The target is a GNAT-family acetyltransferase from Parasutterella, or possibly one domain of it. Its site lies mainly on strands that mix nonpolar and charged side chains, with neighbouring helix and loop residues.

Target sequence: MEIFDVPGLTLRHELKAGDLGRLIEFSGIYGHSNFDYPIAFEGYVAETFAEFVINPKPLNRLWMVEDEQGLVGTIGVVDRGDTAQLRWFSVRPDWRENNLGKFLFGAAMEYIQENDFQKAWLSTFSESEIAIAFYKRRGFRIMVETDVEIGGKNYHEIVMEKSFLT

Starting minibinder, 71 residues: SSEERVKKAFSLLVAAARKGGKAVEEFRDYVSSLSERDQQLVVEFVKKFVNYYEDDPKERMQELVKKFLGN

Structure prediction before any mutation:
């Protein structure tokens, strides 16, 4: 809330009872809004949130933005030692044209830089052309591509990275 | 091309690390069919990119490479 001043929205970082389920549901519904993802993908998301909570790393951080009805946007930073992984970047459709995504991503990137990680990286699918353009505009580059099968459907998973050397 | 074979091997490795079971057999069979040179290129590709994966898949990828590609 201190640096986040949008009427009707609140920002928090600490999980409360029940939040893990809400996060899994939110990411499962809105994390890949332009794709018909199988339920197996939500299972993977659940696994990643469980790891984040059960085996927390020192610099892990979660941004949760809420309105009166629940979660509106999320992003997480997972501490991977020398690098930081961005995860669970999702914005509810009714808020996508209000710069909330830019705010969340910027806040996560500022946190990563303030904590002296050498690189930030993320995984996404090549079919997410808008998301890829968003990351490229912010200095991320494609590093590796793999073919993956999820629920009988094939996707091209890509890893994108930004290095903090000038 | 070698590049296509290396990328396929890496995709199979990632699947093996995430899913186990039959995916491990597919990775094993595919890499065993590769030339010694292509196997070496797979090892180098894994070393370059393995750190972009979560701790558990990363560890399993490293174990599978050791097991099926030697060293």
């Amino acid at each position: 809330m201190e640096i986040f001043d949008v009427p009707g929205l609140t920002l928090r970082h600490e999980l409360k009872a029940g939040d893990l389920g809400r996060l899994i549901e939110f990411s499962g519904i809105y994390g890949h809004s332009n794709f018909d993802y199988p339920i197996a993908f939500e299972g993977y998301v659940a696994e990643t949130f469980a790891e984040f909570v059960i085996n927390p790393k020192p610099l892990n951080r979660l941004w949760m933005v809420e309105d009166e009805q629940g979660l509106v946007g999320t992003i997480g930073v997972v501490d991977r030692g020398d690098t930081a992984q961005l995860r669970w970047f999702s914005v509810r459709p009714d808020w996508r044209e209000n710069n909330l995504g830019k705010f969340l991503f910027g806040a996560a990137m500022e946190y990563i830089q303030e904590n002296d990680f050498q690189k930030a990286w993320l995984s996404t699918f090549s079919e997410s052309e808008i998301a890829i353009a968003f990351y490229k505009r912010r200095g991320f580059r494609i590093m590796v591509e793999t073919d993956v099968e999820i629920g009988g459907k094939n996707y091209h998973e890509i890893v994108m990275e930004k290095s903090f050397l000038t | 091309s070698s590049e296509e074979r290396v990328k396929k091997a890496f995709s199979l490795l990632v699947a093996a690390a995430r899913k186990g079971g039959k995916a491990v057999e597919e990775f094993r069979d595919y890499v065993s069919s590769l030339s010694e040179r292509d196997q070496q290129l797979v090892v180098e590709f894994v070393k370059k990119f393995v750190n972009y994966y979560e701790d558990d898949p990363k560890e399993r990828m490293q174990e599978l490479v050791k097991k099926f590609l030697g060293n």

Every structure and effect on binding described here comes from computational prediction, not laboratory measurement.

At the start, the binder's first and third helices lie against the target stretch from Met143 to Glu149. The following binder loop presents Tyr52 and Glu54, and Asp55 begins the fourth helix. Every swap is in the binder, and each variant is compared with the parent sequence, meaning the best design so far.

## Variant 1

Do Glu54Asp and Asp56Lys make the binder stick better?

Prediction: Yes, far better, and this becomes the parent sequence.

In the binder loop, Glu54 hydrogen-bonds to target Tyr44, rests against Arg80 and forms a salt bridge with Arg87. The shorter Asp54 bridges to both target arginines, suggesting a better-placed negative charge. Binder position 56 makes no lasting contact before or after, although its charge reversal may also contribute.

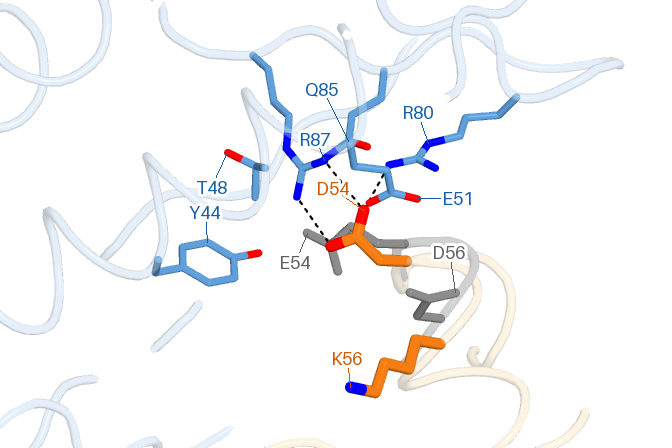
Glu54Asp and Asp56Lys are shown with target Tyr44, Arg80 and Arg87, with old side chains gray, new ones orange and target residues blue. Here and below, any dashes link polar atoms that lie close in one sampled model; the discussion ignores those that don't recur across predictions.

## Variant 2

Does pairing Phe45Tyr with Val46Ala strengthen, weaken or preserve binding?

Prediction: It strengthens binding, and both swaps are carried forward.

On the binder's third helix, either ring at 45 lies against target Val144, while neither residue at 46 steadily touches the target. Binder Ser11 stops packing against target Asp147. These contacts do not explain the gain.

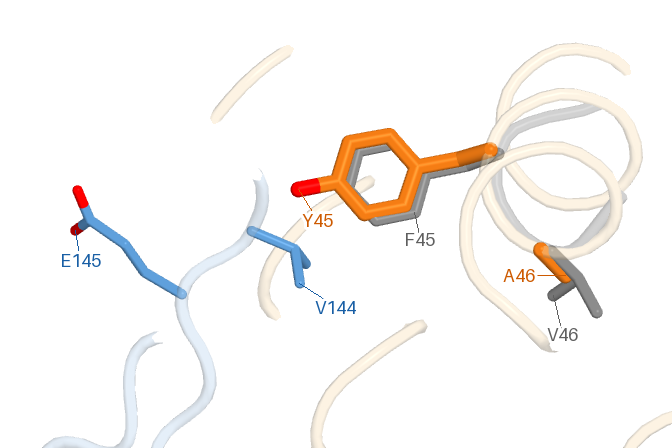
Phe45Tyr and Val46Ala are shown with target Val144 and Glu145.

## Variant 3

Do Arg18Lys and Tyr52Met make a better or a worse binder?

Prediction: A far worse one, so the parent sequence stays.

Binder Arg18, on the first helix, pairs with target Glu157. Binder Tyr52 nestles among target Trp121, Met143, Val159 and Glu161, hydrogen-bonding to the last. The variant cannot be placed reliably; lysine's shorter reach, the missing ring or both could be responsible.

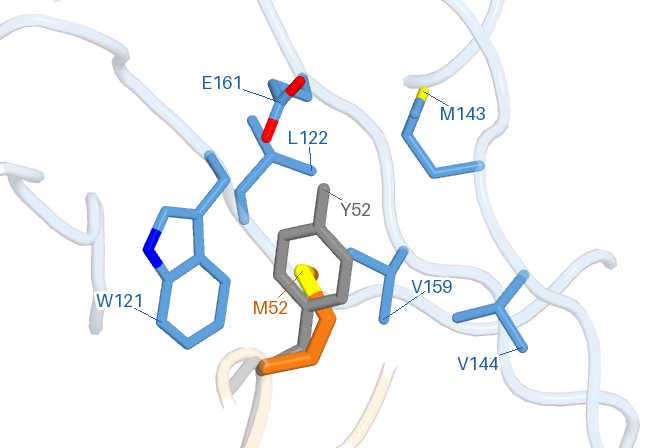
Tyr52Met is overlaid on the parent's pose, with target Trp121, Met143, Val159 and Glu161.

## Variant 4

Is the variant with Ser11Lys and Tyr45Arg the better binder?

Prediction: No, it is far worse and is set aside.

On the binder's first helix, Ser11 hydrogen-bonds to the backbone of target Asp147; Lys11 instead leans on target Thr146. Binder Arg45 only grazes target Met143 and Val144, plausibly a poor setting for a charge. Binder Val14 gains contact with target Thr146, but hydrogen bonds from binder Lys19 to the target's Glu149 backbone and from binder Asp54 to target Tyr44 are lost.

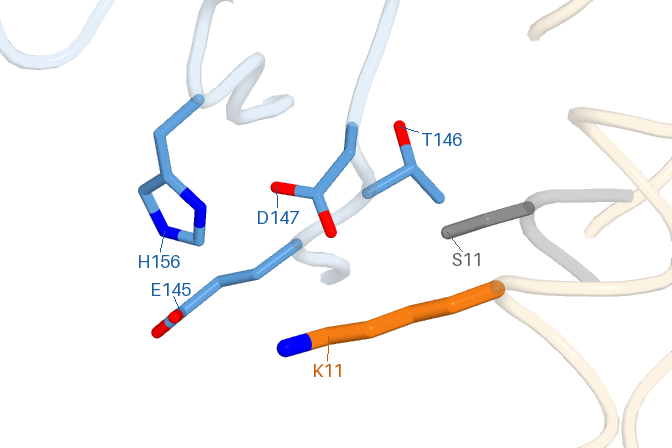
Ser11Lys is shown with target Thr146 and Asp147.

## Variant 5

Do Lys48Glu and Phe49His improve the binder's grip?

Prediction: No, binding stays roughly where it was, and neither swap is kept.

On the binder's third helix, position 48 has no steady partner with either charge. His49 retains the phenylalanine's contact with target Val144 but loses target Met143. Binder Tyr52 picks up contact with Val144 as binder Tyr45 lets go, so the packing may simply redistribute.

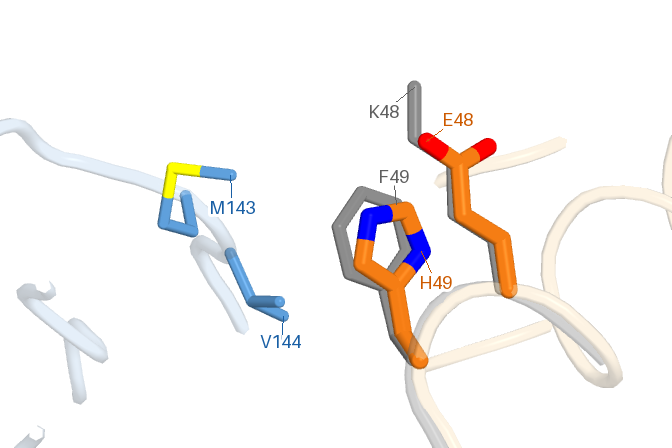
Phe49His and Lys48Glu are shown with target Met143 and Val144.

## Variant 6

Would you expect Ala17Gly and Tyr45Met to strengthen, weaken or preserve binding?

Prediction: They strengthen it, giving a new parent sequence.

Binder position 17, in the first helix, makes no sustained contact either way. Binder Met45 only brushes target Val144, where tyrosine packs against it. A ring at 45 appears dispensable, but the contacts leave the improvement unexplained.

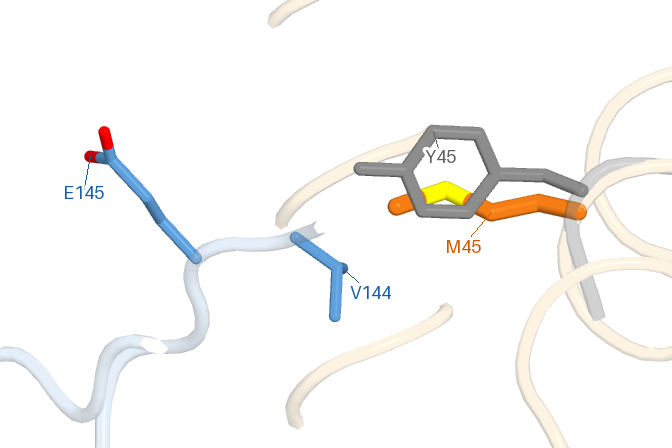
Tyr45Met is shown with target Val144 and Glu145.

## Variant 7

Is the binder better or worse with Tyr52Phe and Asp54Trp?

Prediction: Far worse, and both swaps are dropped.

No dependable bound structure emerges. Phenylalanine lacks the hydroxyl that bonds to target Glu161, and tryptophan puts neutral bulk where an acid pairs with target Arg80 and Arg87. Either loss could matter.

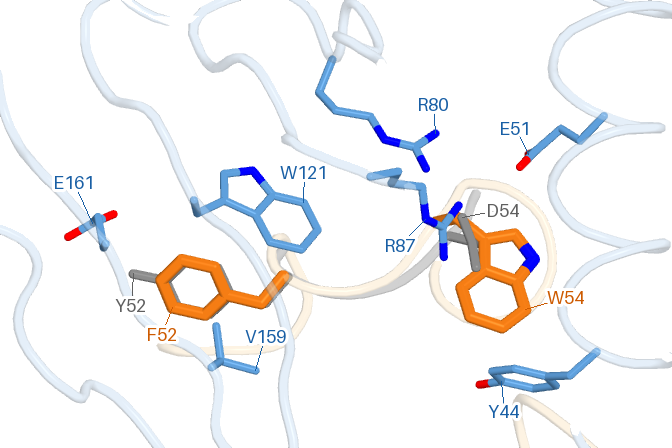
Tyr52Phe and Asp54Trp are shown with target Arg80, Arg87, Trp121 and Glu161.

## Variant 8

Does Lys19Arg with Asp54Lys outperform the parent sequence?

Prediction: No, it falls far behind and is discarded.

Binder Lys19, on the first helix, only skims target Glu149 in the parent, and arginine preserves its charge. Lys54, however, would face target Arg80 and Arg87 with a like charge. Repulsion is the likelier explanation, though the variant's placement is uncertain.

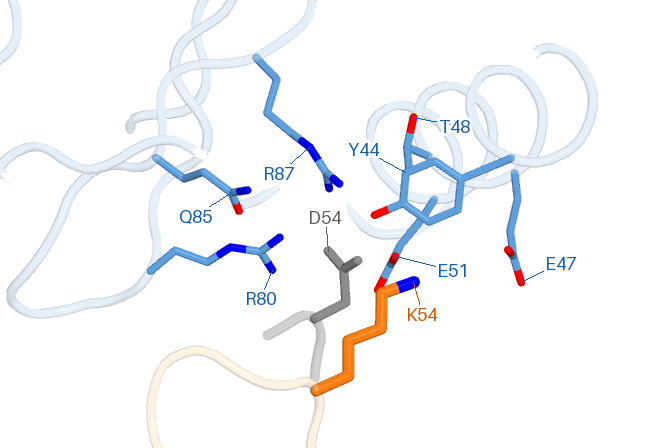
Asp54Lys is shown with target Arg80 and Arg87.

## Variant 9

Do Phe49Tyr and Tyr52Ile help the binder hold on?

Prediction: No, they make binding much worse, and the parent sequence stands.

Tyrosine at 49 retains a ring like the one covering target Met143 and Val144. Branched isoleucine at 52 offers neither a flat face for target Trp121 nor a hydroxyl for target Glu161. That looks the harsher change, but there is no trustworthy pose to confirm it.

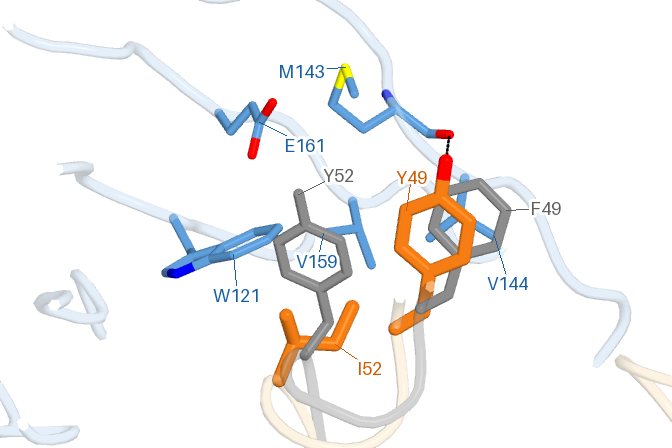
Tyr52Ile and Phe49Tyr are shown with target Trp121, Met143, Val144 and Glu161.

## Variant 10

What is your estimate for Tyr52Phe with Asp55Gln: stronger, weaker or unchanged?

Prediction: Weaker, so neither swap is kept.

Binder Phe52 preserves the tyrosine's packing but loses the hydrogen bond to target Glu161. Binder Gln55 gives up the aspartate's salt bridge to target Lys57. These costs cannot be separated, but the milder decline suggests that Asp54Trp does much of the harm in variant 7.

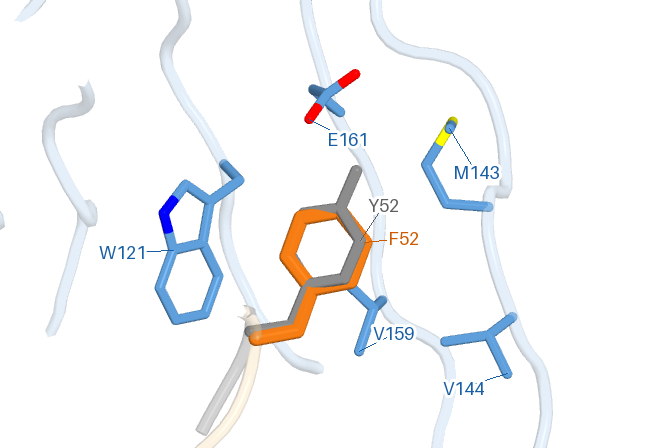
Tyr52Phe is shown with target Trp121, Met143, Val159 and Glu161.

## Variant 11

Do Phe49Tyr and Asn51Met yield a better or a worse binder?

Prediction: Neither; it is comparable, and the parent sequence stays.

Binder Tyr49 still covers target Met143 and Val144 and adds a hydrogen bond to the Met143 backbone. In the binder loop, Met51 grazes target Trp121, as asparagine does, and also target Thr83. The apparent tolerance of Tyr49 points toward Tyr52Ile as the problem in variant 9.

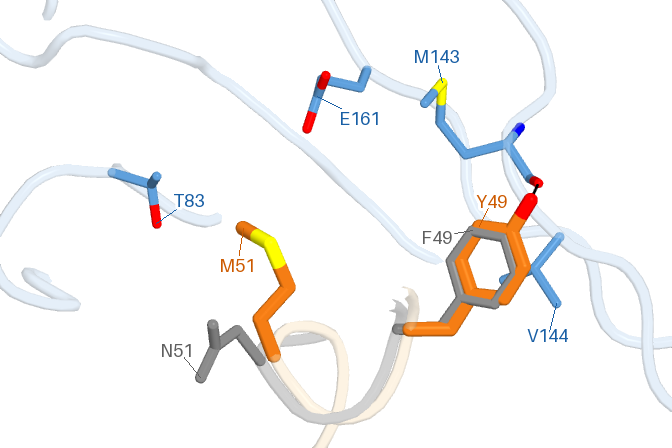
Phe49Tyr and Asn51Met are shown with target Thr83, Met143 and Val144.

## Variant 12

Does the variant with Ser11Thr and Val14Glu come out ahead?

Prediction: No, it binds far worse and is not retained.

In the parent's first helix, Ser11 bonds to the backbone of target Asp147, and Val14 lightly touches target Thr146. The variant has no convincing pose. Threonine's extra methyl may crowd that backbone, or glutamate may sit poorly near the target's acidic residues.

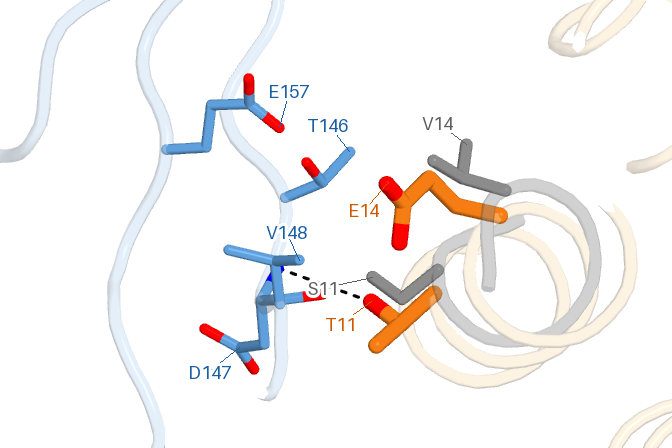
Ser11Thr and Val14Glu are shown with target Thr146, Asp147 and Glu157.

## Variant 13

Will Arg18Lys and Tyr52Leu make the binder stick more tightly?

Prediction: No, much less tightly, and both are dropped.

Binder Arg18's bridge to target Glu157 and binder Tyr52's bond to target Glu161 are again at stake, and the bound arrangement is unresolved. As with methionine, a nonpolar chain may be no substitute for tyrosine, although both variants also carry Arg18Lys.

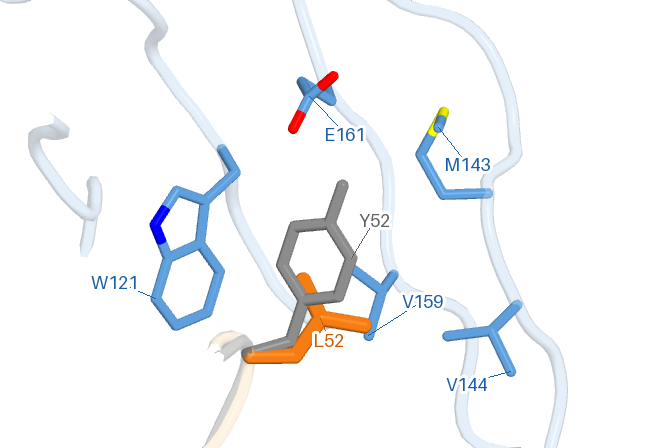
Tyr52Leu is overlaid on the parent's pose, with target Trp121, Met143, Val159 and Glu161.

## Variant 14

Do Phe49Trp and Asp54Trp strengthen, weaken or preserve binding?

Prediction: They weaken it greatly, leaving the parent sequence in place.

The binder's ring beside target Met143 and Val144 grows, and its acid facing target Arg80 and Arg87 disappears. No reliable pose results. Losing the acid fits the earlier declines, though bulk at 49 may add to the cost.

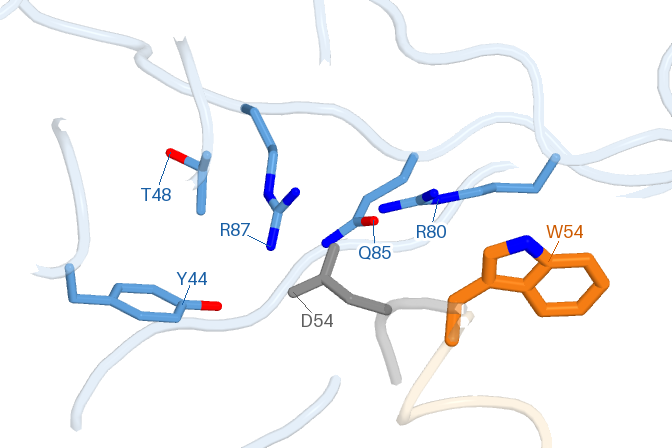
Asp54Trp is shown with target Tyr44, Arg80 and Arg87.

## Variant 15

Do Tyr53Asn and Asp55Ala leave us with a better or a worse binder?

Prediction: A far worse one, which is set aside.

In the binder loop, Tyr53 brushes target Trp121, Val144 and Thr146, whereas Asn53 brushes target Arg80 and Trp121. Binder Ala55 cannot pair with target Lys57. Binder Phe49 and Tyr52 both lose target Met143, with Tyr52 gaining target Val144, which suggests the swaps shift the loop.

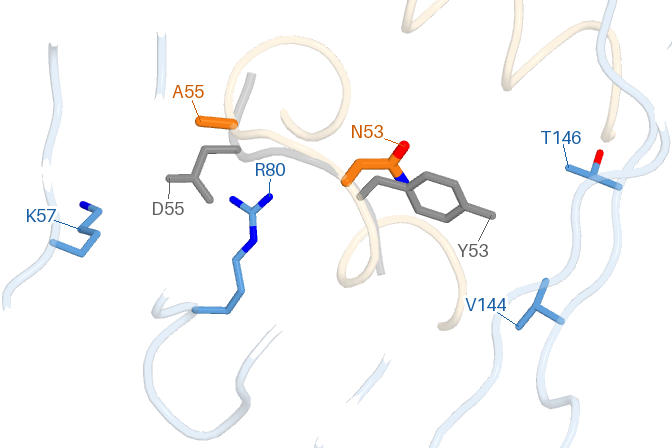
Tyr53Asn and Asp55Ala are shown with target Lys57, Arg80, Val144 and Thr146.

## Variant 16

Is Phe49Lys with Tyr52Ile an improvement on the parent sequence?

Prediction: No, it is far worse, and neither swap survives.

Both swaps remove binder rings that lie against target Met143, and the variant cannot be positioned with confidence. Tyr52Ile is already suspect, so the effect of lysine on this nonpolar patch remains unclear.

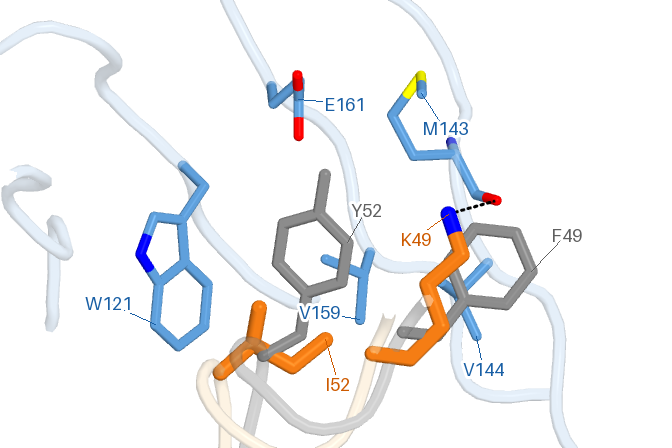
Tyr52Ile and Phe49Lys are shown with target Trp121, Met143 and Val144.

## Variant 17

Do Arg18Leu and Phe49Tyr tighten binding?

Prediction: No, they make it much worse, and the parent sequence stays.

Binder Leu18 loses the arginine's salt bridge to target Glu157 and finds no steady replacement. Binder Tyr49 makes the same contacts with target Met143 and Val144 as in the comparable variant 11, so the lost bridge is the probable cause.

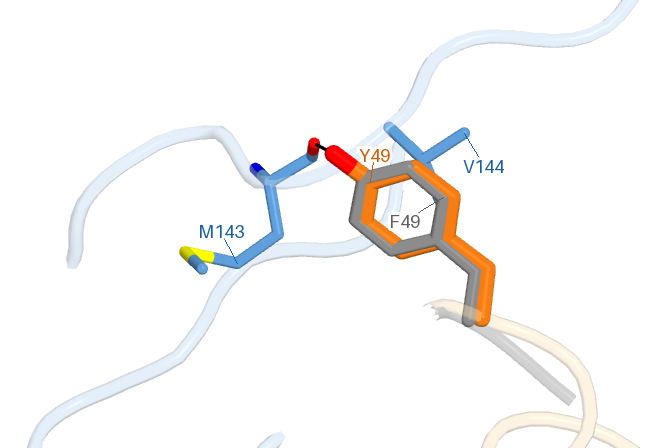
Phe49Tyr is shown with target Met143 and Val144.

## Variant 18

Is binding strengthened, weakened or preserved by Asp54Asn and Asp55Glu?

Prediction: Greatly weakened, and both swaps are discarded.

Neutral binder Asn54 hydrogen-bonds to target Arg80 in place of the salt bridges to Arg80 and Arg87. Binder Glu55 keeps its charge yet loses target Lys57. Both charge and side-chain length seem to matter here, though neither swap is tested alone.

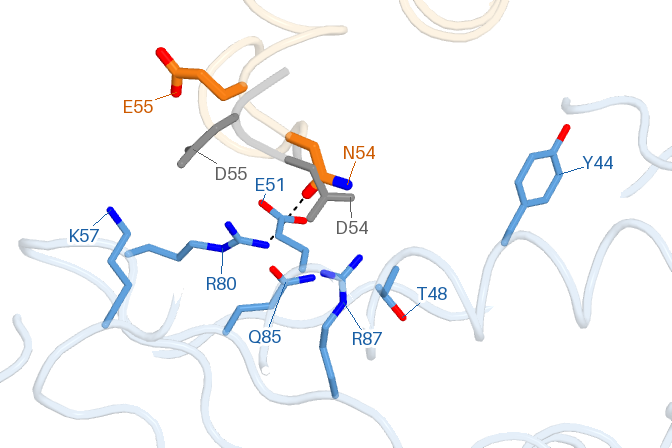
Asp54Asn and Asp55Glu are shown with target Lys57, Arg80 and Arg87.

## What the predictions favor

Variant 6 ranks best, with a confidently modelled interface and far better predicted binding than the start. Relative to that start, it carries Ala17Gly, Phe45Met, Val46Ala, Glu54Asp and Asp56Lys.

Final sequence: SSEERVKKAFSLLVAAGRKGGKAVEEFRDYVSSLSERDQQLVVEMAKKFVNYYDDKPKERMQELVKKFLGN

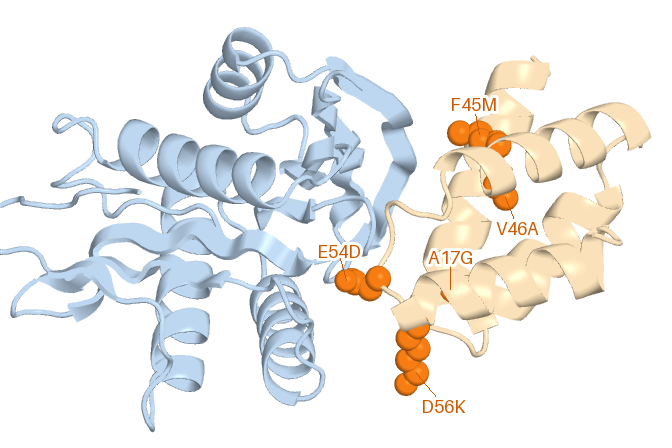
The final complex shows the target in pale blue and the binder in pale orange, with side chains that differ from the start as orange spheres.

Because the swaps come in pairs, preferences at single positions are inferences. The predictions favor tyrosine at binder position 52, its ring against target Trp121, Met143 and Val159 and its hydroxyl bonded to Glu161. They also favor short acids: binder Asp54 for target Arg80 and Arg87, and binder Asp55 for target Lys57.

On the binder's first helix, they favor Arg18 reaching target Glu157 and a small Ser11 bonding to the backbone of target Asp147. Binder Lys7 rests on target Glu145, and binder Phe10 on target Val144 and Thr146, though neither is varied. Binder position 49 suits a ring over target Val144, with phenylalanine, tyrosine and histidine all appearing acceptable, while 45 accommodates methionine.

The changes to avoid, by these predictions, are aliphatic replacements at 52, neutral or positive residues at 54, and the loss of Arg18 or Asp55. Larger side chains at 11, an acid at 14, arginine at 45 and removal of the ring at 53 also call for caution.